# Shaping a minibinder for a TfoX N-terminal domain-containing protein

The target is a TfoX N-terminal domain-containing protein from Actinomycetota.

Target sequence: MTAASVQHLFDDVSERLLEQDGTVEQGRMMNAVGLKTRGKFFAMVVKGELVVKLPRERVDALVASGKGRRFDPGHGRLMKEWATLRPANRRACDAFISEARDFVEAPAARRARRAARSPRRSAPRRPC

Starting binder: MKKLSKEEIIKEIKEFFKKHKDLEYNLIFMFFKERVSDYYEDPEYGDFEELVEDFKFLKKYLQ

Backbone model:
């Protein structure tokens, strides 16, 4: 399959999420529309590539496996919790966006408190 | 070289955002604003030293 751009895959997944999850909404940025949950962006398309917010360890794993890059919003300083990806199909695109929604949907304070009680939840990444 | 508290640095960041309101939809500003927001919601979650480094970088970038 060669015709579906990342933008088309993103739009399709976005429609599903907006219908199925009342916490998900669209958000405007300069020349794109992204997805927000609880007022925070978690997914968008930038220059034809999928950009999603994920835990640092997950971004590190994606980079190490060659599946993604750290996102650069334009100033050469790479984001540690944002990955730039080129999902090959809708299922992969949906999986990344859903993972990002789950990460961002949970309050950062709750995640931090749980991580602090769990020993070293900067745990190993499995890039496979 | 001046030494600023966390509160003074955060105040400087907020004033910087007000000075550059015309860039509020710029991706670079948007992502940095989210970093600041994450720090406010949970200072223990965000790495303040990284926030300061990002701010220094942003200021230099806009020079």

All structures and binding outcomes described here are predicted by computation rather than measured.

## Helices 2 and 3 and their neighboring loops

The first mutant carries K60R in binder helix 3, where Lys60 has no lasting contact with the target. Predicted binding is about the same, so the starting design remains the running best. Arg60 also finds no steady partner, although binder Tyr25 now rests against target Met29. Exchanging one positive side chain for another away from the target probably matters little.

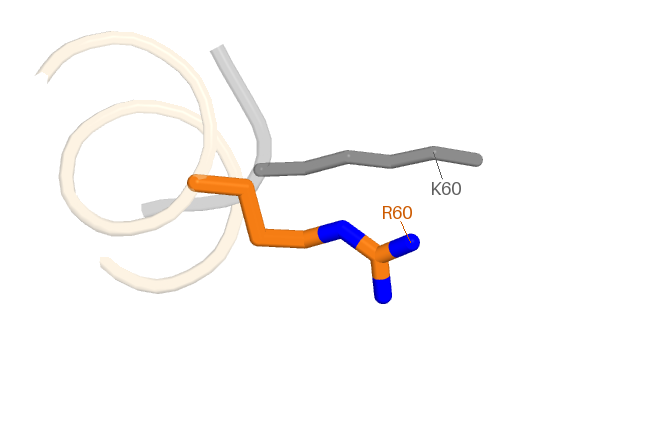
The K60R site, with no target residue near enough to draw; close-ups show the old side chain in gray, the new one in orange and target residues in blue. Here and below, any dashes link polar atoms that lie close in one sampled model; the description keeps to bonds found in a majority of the models.

D38P and E50R replace two binder acids. Asp38 in helix 2 forms salt bridges with target Lys40 and Lys53, close to target Glu81, while Glu50 in helix 3 pairs with target Arg56 and Lys80. The mutant is expected to be a weaker binder, and it cannot be placed reliably on the target. Proline may disrupt the helix, and arginine may be repelled by the basic surface.

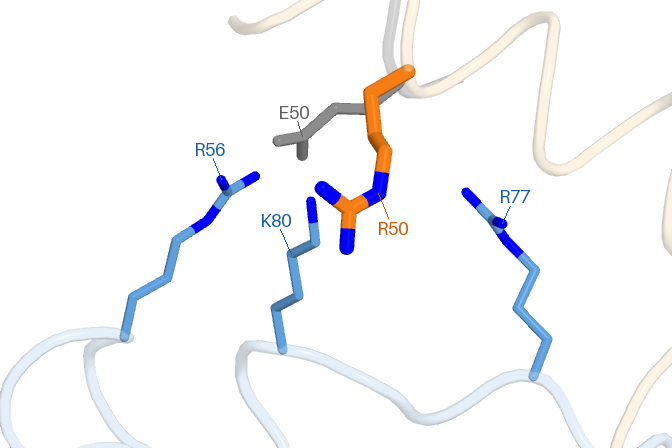
E50R, shown with target Arg56, Arg77 and Lys80.

Y25L alters a loop tyrosine that grazes target Arg28, Met29 and Met30, and L27K alters a helix 2 leucine lying against target Met29. The pair underperforms in silico, with no dependable binding geometry. Placing a lysine charge against a nonpolar patch is a plausible cause, though losing the aromatic ring could also contribute.

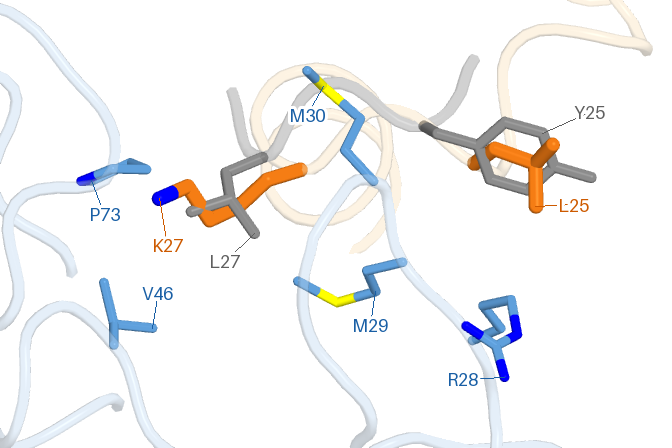
L27K and Y25L, with target Arg28, Met29, Met30, Val46 and Pro73.

Next come F31R and E53A. Binder Phe31 nestles among target Met44, Phe71, Pro73, Met79 and Trp82, whereas binder Glu53 only brushes target Arg77. This mutant is predicted to bind more weakly, and its position on the target is uncertain. F31R is the likelier cause, since a hydrophobic pocket offers little compensation for stripping water from arginine.

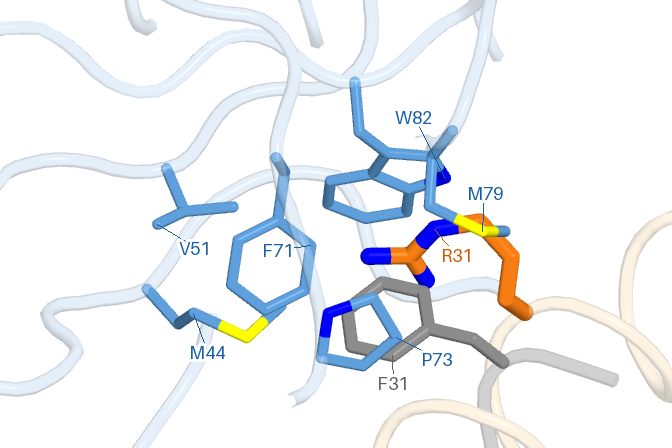
F31R amid target Met44, Phe71, Pro73, Met79 and Trp82.

Y45R and E50S replace a loop tyrosine that hydrogen-bonds to target Glu81 and the glutamate paired with target Arg56 and Lys80. In silico, the mutant performs much like the running best. Both new side chains make only glancing contact, while binder Arg35 gains packing against target Met79. The lost polar interactions may be worth little on an exposed surface, or the new packing may offset them.

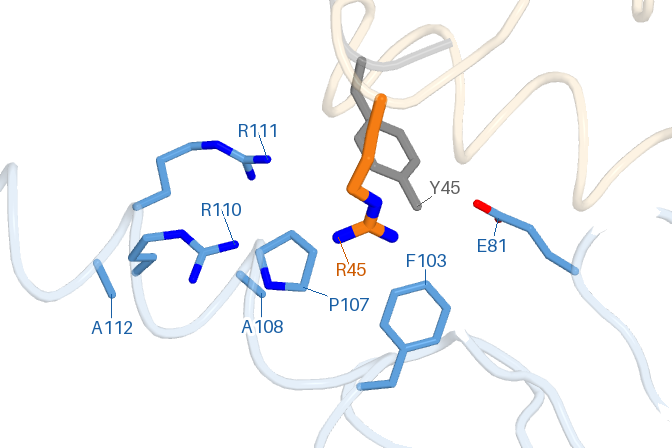
Y45R, with target Glu81, Phe103, Pro107 and their neighbors.

In helix 3, F57Y changes a ring that lies against target His75 and Arg77, and Y61K changes another that touches His75. Expected binding hardly moves. Binder Tyr57 keeps only the His75 contact, Lys61 has no stable partner, and Tyr25 gains packing on target Met29. An aromatic ring at position 57 may be enough to hold this edge.

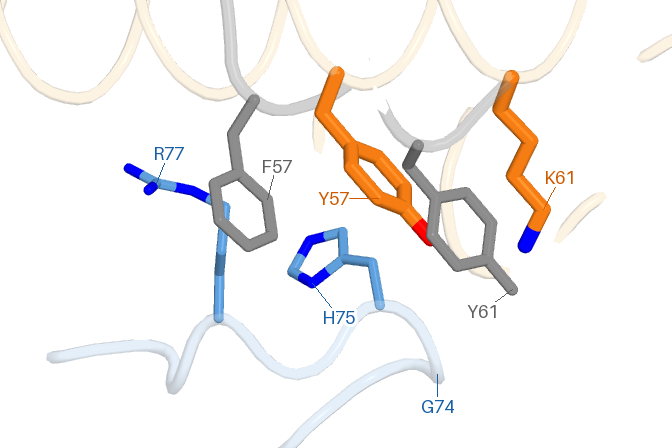
F57Y and Y61K beside target Gly74, His75 and Arg77.

F31R now appears with Y61T, replacing the phenylalanine in the target's hydrophobic pocket and the tyrosine beside target His75. A weaker binder is predicted, with no trustworthy model of the complex. Neither F31R mutant isolates that edit, but their agreement suggests that the pocket needs a nonpolar occupant.

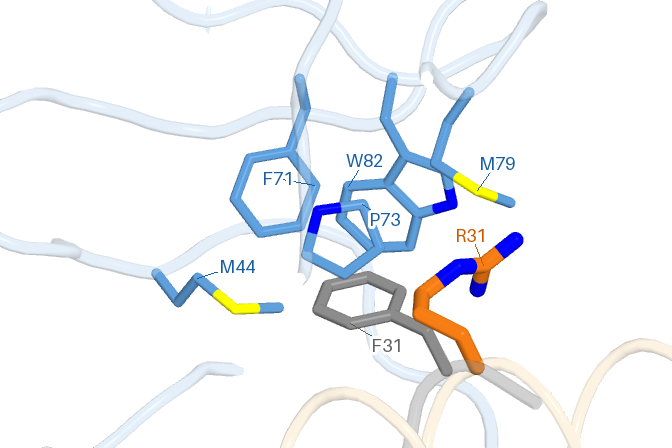
F31R, shown against target Met44, Phe71, Pro73, Met79 and Trp82.

## Around the target's Pro73 loop and Met29

I28P changes a helix 2 residue that rests on target Pro73, Gly74 and His75. Its companion, D54E, lengthens a helix 3 acid that packs and forms a salt bridge with target Arg77. The mutant is predicted to bind more tightly and becomes the running best. Binder Pro28 keeps the same partners, Leu27 now reaches target Pro73, and Glu54 retains its packing but loses the salt bridge. Proline is often comfortable in a helix's first turn and may stiffen this one, although the effects of the two edits cannot be separated.

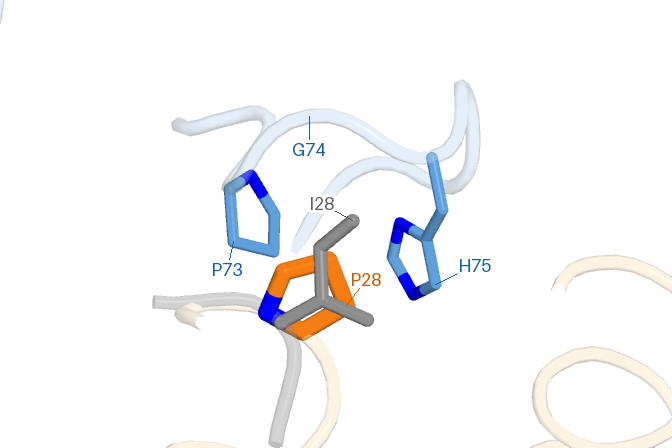
I28P next to target Pro73, Gly74 and His75.

On this background, K11E, L27M and R35L are made together. Binder Leu27 touches target Met29 and Pro73, while Lys11 in helix 1 and Arg35 in helix 2 have no persistent target contacts. Predicted binding is essentially unchanged, and the edits are not kept. Binder Met27 additionally reaches target Val46, and Glu54 forms a salt bridge with target Arg77, while Glu11 and Leu35 stay unengaged. The contacts do not explain why these gains bring no benefit.

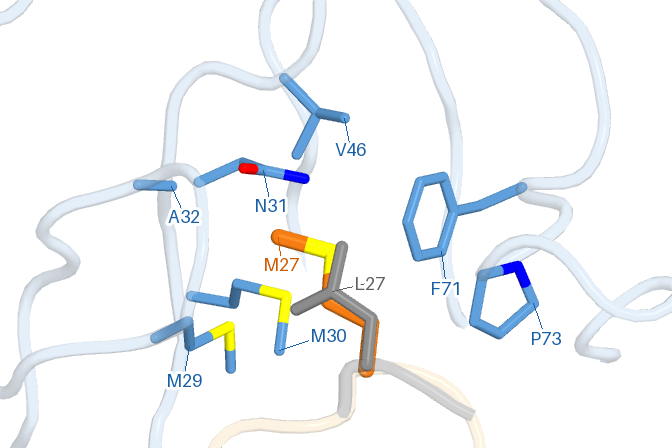
L27M, with target Met29, Val46, Phe71 and Pro73 among the residues drawn.

Another mutant combines L27I, at the leucine against target Met29 and Pro73, with E34S and E44D. Binder Glu34 leans on target Lys40, and Glu44, in a binder loop, skims target Arg114 and Arg121. The combination underperforms in silico. Ile27 loses target Met29, Ser34 only grazes target Lys40 and Lys53, and Asp44 has no steady contact. Binder Phe31 also loses target Met79, though Tyr61 gains a hydrogen bond to the target's Gly74 backbone. Earlier branching at position 27 and shorter reach at 34 may loosen helix 2.

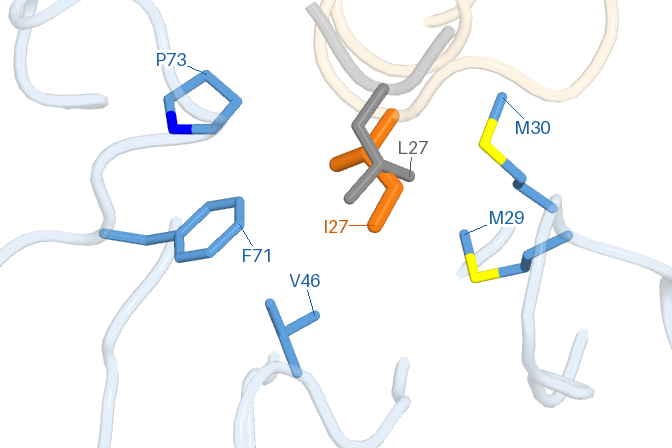
L27I, with target Met29, Met30, Val46, Phe71 and Pro73.

The single edit F57N puts a small amide in place of the ring lying on target His75 and Arg77. The mutant is predicted to bind far more weakly. Asn57 scarcely reaches Arg77, binder Leu27 parts from target Pro73, and binder Glu50 loses its bridge to target Arg56. A new hydrogen bond from binder Tyr61 to His75 does not compensate. Since tyrosine is tolerated at position 57, the target loop probably needs a broad ring to lie against.

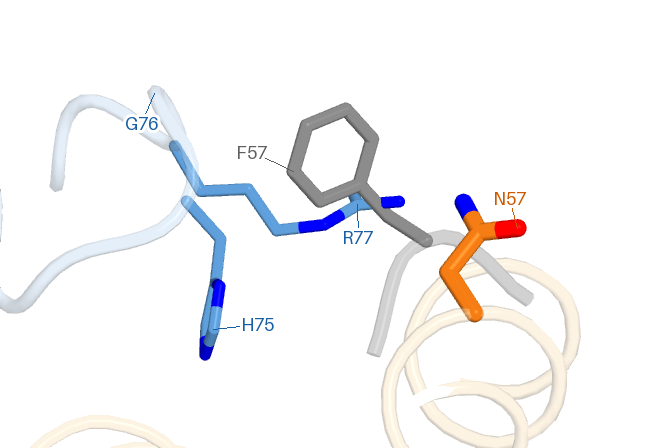
F57N beside target His75, Gly76 and Arg77.

E50D shortens the acid that pairs with target Arg56 and Lys80. Weaker binding is expected for this mutant. Asp50 keeps Lys80 but trades Arg56 for target Arg77, which now also has the like-charged binder Arg35 nearby. Binder Leu58 and Tyr61 gain contacts with target His75 and Gly74, respectively. However, hydrogen bonds are lost between the backbones of binder Tyr25 and target Met30, and between binder Ser37 and target Lys40, which may outweigh the gains.

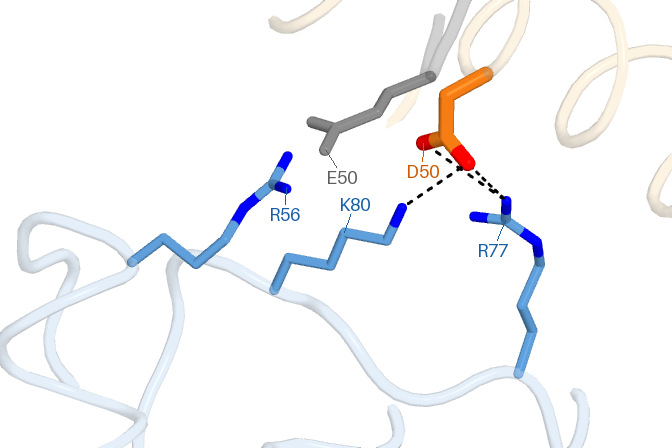
E50D among target Arg56, Arg77 and Lys80.

L27M, M30I and E54D are tried together. Binder Leu27 contacts target Met29 and Pro73, binder Met30 contacts target Met29 and Phe41, and binder Glu54 lies along target Arg77. The mutant outperforms the running best in silico and replaces it. Met27 extends its packing to target Val46 and Phe71, Ile30 keeps the same partners, and the restored Asp54 recovers its salt bridge. Flexible methionine may fill the nonpolar patch better, but an earlier mutant containing L27M shows no gain, so the accompanying edits probably matter.

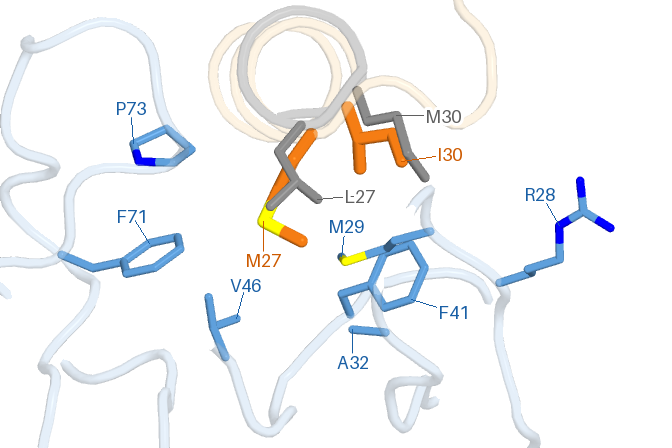
L27M and M30I, with target Met29, Phe41, Val46, Phe71 and Pro73.

## The charged rim

Y45S removes the loop ring that packs against and hydrogen-bonds to target Glu81. The mutant is expected to bind about as well as the running best and is not carried forward. Ser45 makes no sustained contact. Together with the Y45R mutant, this suggests that the Glu81 interaction is dispensable.

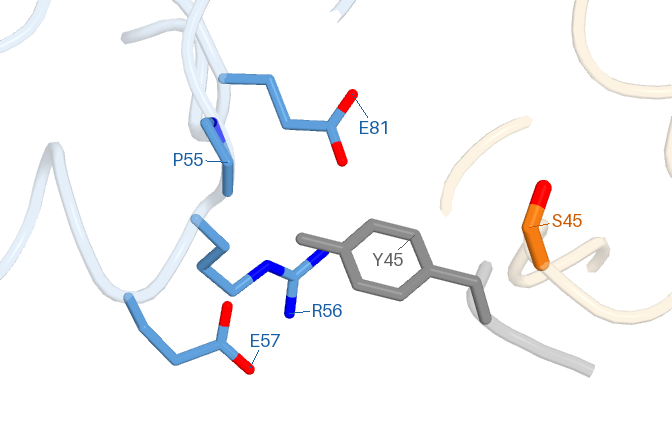
Y45S near target Pro55, Arg56, Glu57 and Glu81.

E50D is now made in the current running best, where Glu50 still pairs with target Arg56 and Lys80. The mutant is expected to be a stronger binder, and the edit is kept. Asp50 bridges target Arg77 and Lys80, binder Glu53 gains packing on Arg77, and the hydrogen bond losses seen earlier do not recur. The same edit thus has opposite effects in two backgrounds. Perhaps the shorter acid at binder position 54 lets Asp50 share Arg77 without strain, though positions 27 and 30 also differ.

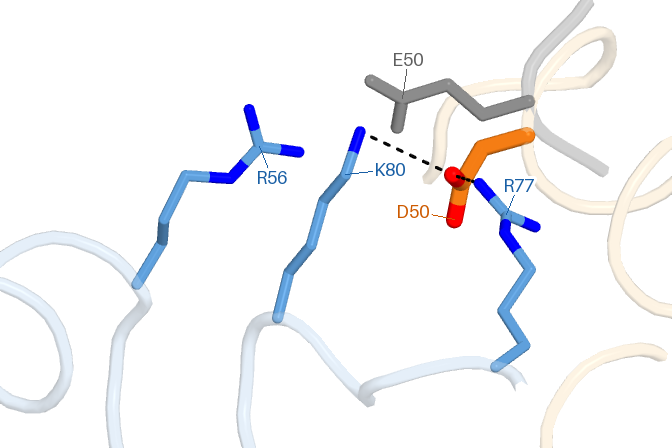
E50D, with target Arg56, Arg77 and Lys80.

E34R and E41V remove two helix 2 acids. Binder Glu34 packs against target Lys40 and Phe41 and hydrogen-bonds to the latter's backbone. Binder Glu41 forms a salt bridge with Lys40 and a backbone hydrogen bond to target Arg111. The prediction is weaker binding, with the binder shifted on the target. Arg34 meets target Met29 and Phe41 but sits near target Lys36, and Val41 makes only faint contact. Despite new packing elsewhere on helix 2, binder Tyr25 loses its hold on target residues 28 to 30. This basic region probably favors acids.

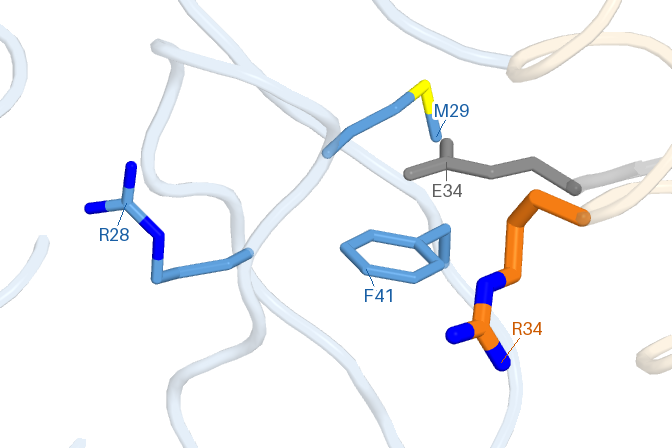
E34R alongside target Arg28, Met29 and Phe41.

R35L replaces a helix 2 arginine with no steady target partner, and S37E replaces a serine hydrogen-bonded to target Lys40. Predicted to bind more tightly, this mutant becomes the running best. Leu35 only brushes target Arg77, as Glu37 does Lys40, but binder Asp54 gains packing and a hydrogen bond with target His75. Both edits make the binder more negative, which may suit the basic surface even without close contact.

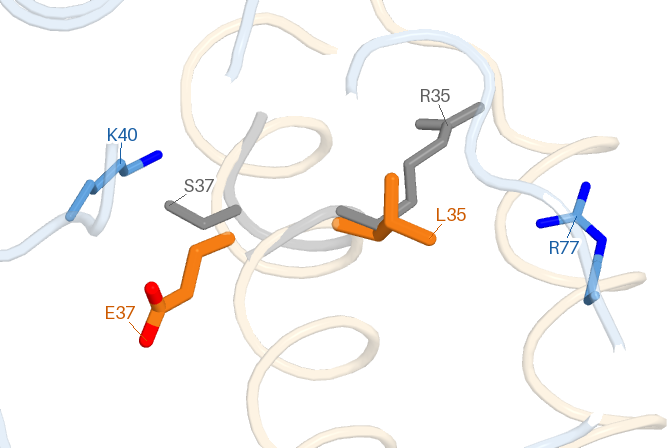
S37E and R35L, with target Lys40 and Arg77.

E24K, in a loop, and F55L, in helix 3, change residues that make no consistent contact with the target. The mutant is expected to be a much weaker binder, and no reliable complex emerges. Direct contacts do not explain the result. Phe55 may support the binder's own fold, or the charge reversal may be unfavorable near a basic target.

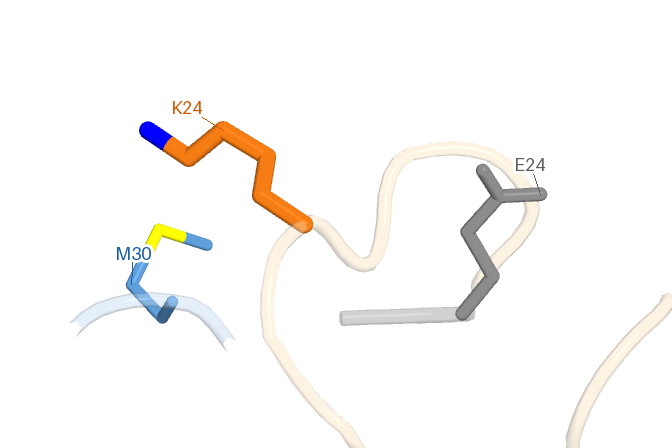
E24K, shown with target Met30.

## The interface as a whole

The overall best design carries L27M, I28P, M30I, R35L, S37E and E50D. It is predicted to bind far more tightly than the starting design, and its interface is modelled with confidence.

Final binder: MKKLSKEEIIKEIKEFFKKHKDLEYNMPFIFFKELVEDYYEDPEYGDFEDLVEDFKFLKKYLQ

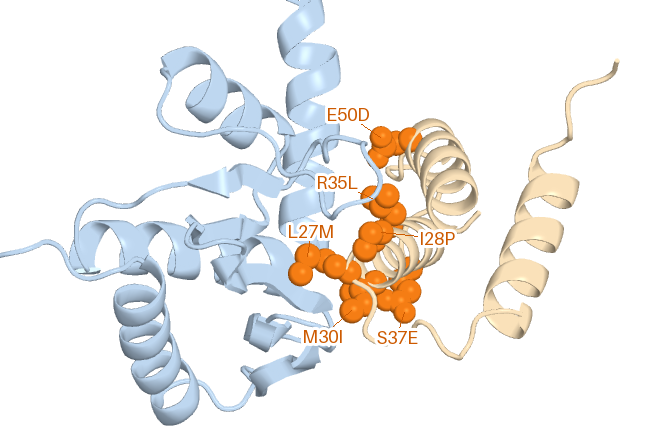
The final complex, with the target in pale blue, the binder in pale orange and side chains that differ from the start as orange spheres.

The predictions favor a nonpolar center on binder helix 2. Phe31 fills the pocket lined by target Met44, Phe71, Pro73, Met79 and Trp82. Around it, flexible Met27 and compact Ile30 cover target Met29 and its surroundings, and Pro28 meets the target's Pro73 loop. Aromatic rings hold the flanks, with binder Tyr25 along target residues 28 to 30 and binder Phe57 against target residues 75 to 77.

At the rim, the predictions favor acids: binder Glu34, Asp38 and Glu41 around target Lys40, and the short Asp50 and Asp54 around target Arg77, with the benefit of Asp50 depending on its background. Binder positions 45, 60 and 61 appear more forgiving.

The clearest thing to avoid is a small polar residue at binder position 57. Mutants with several edits also argue against positive charge at 27, 31 or 34, proline at 38 together with arginine at 50, and the pairing of E24K with F55L.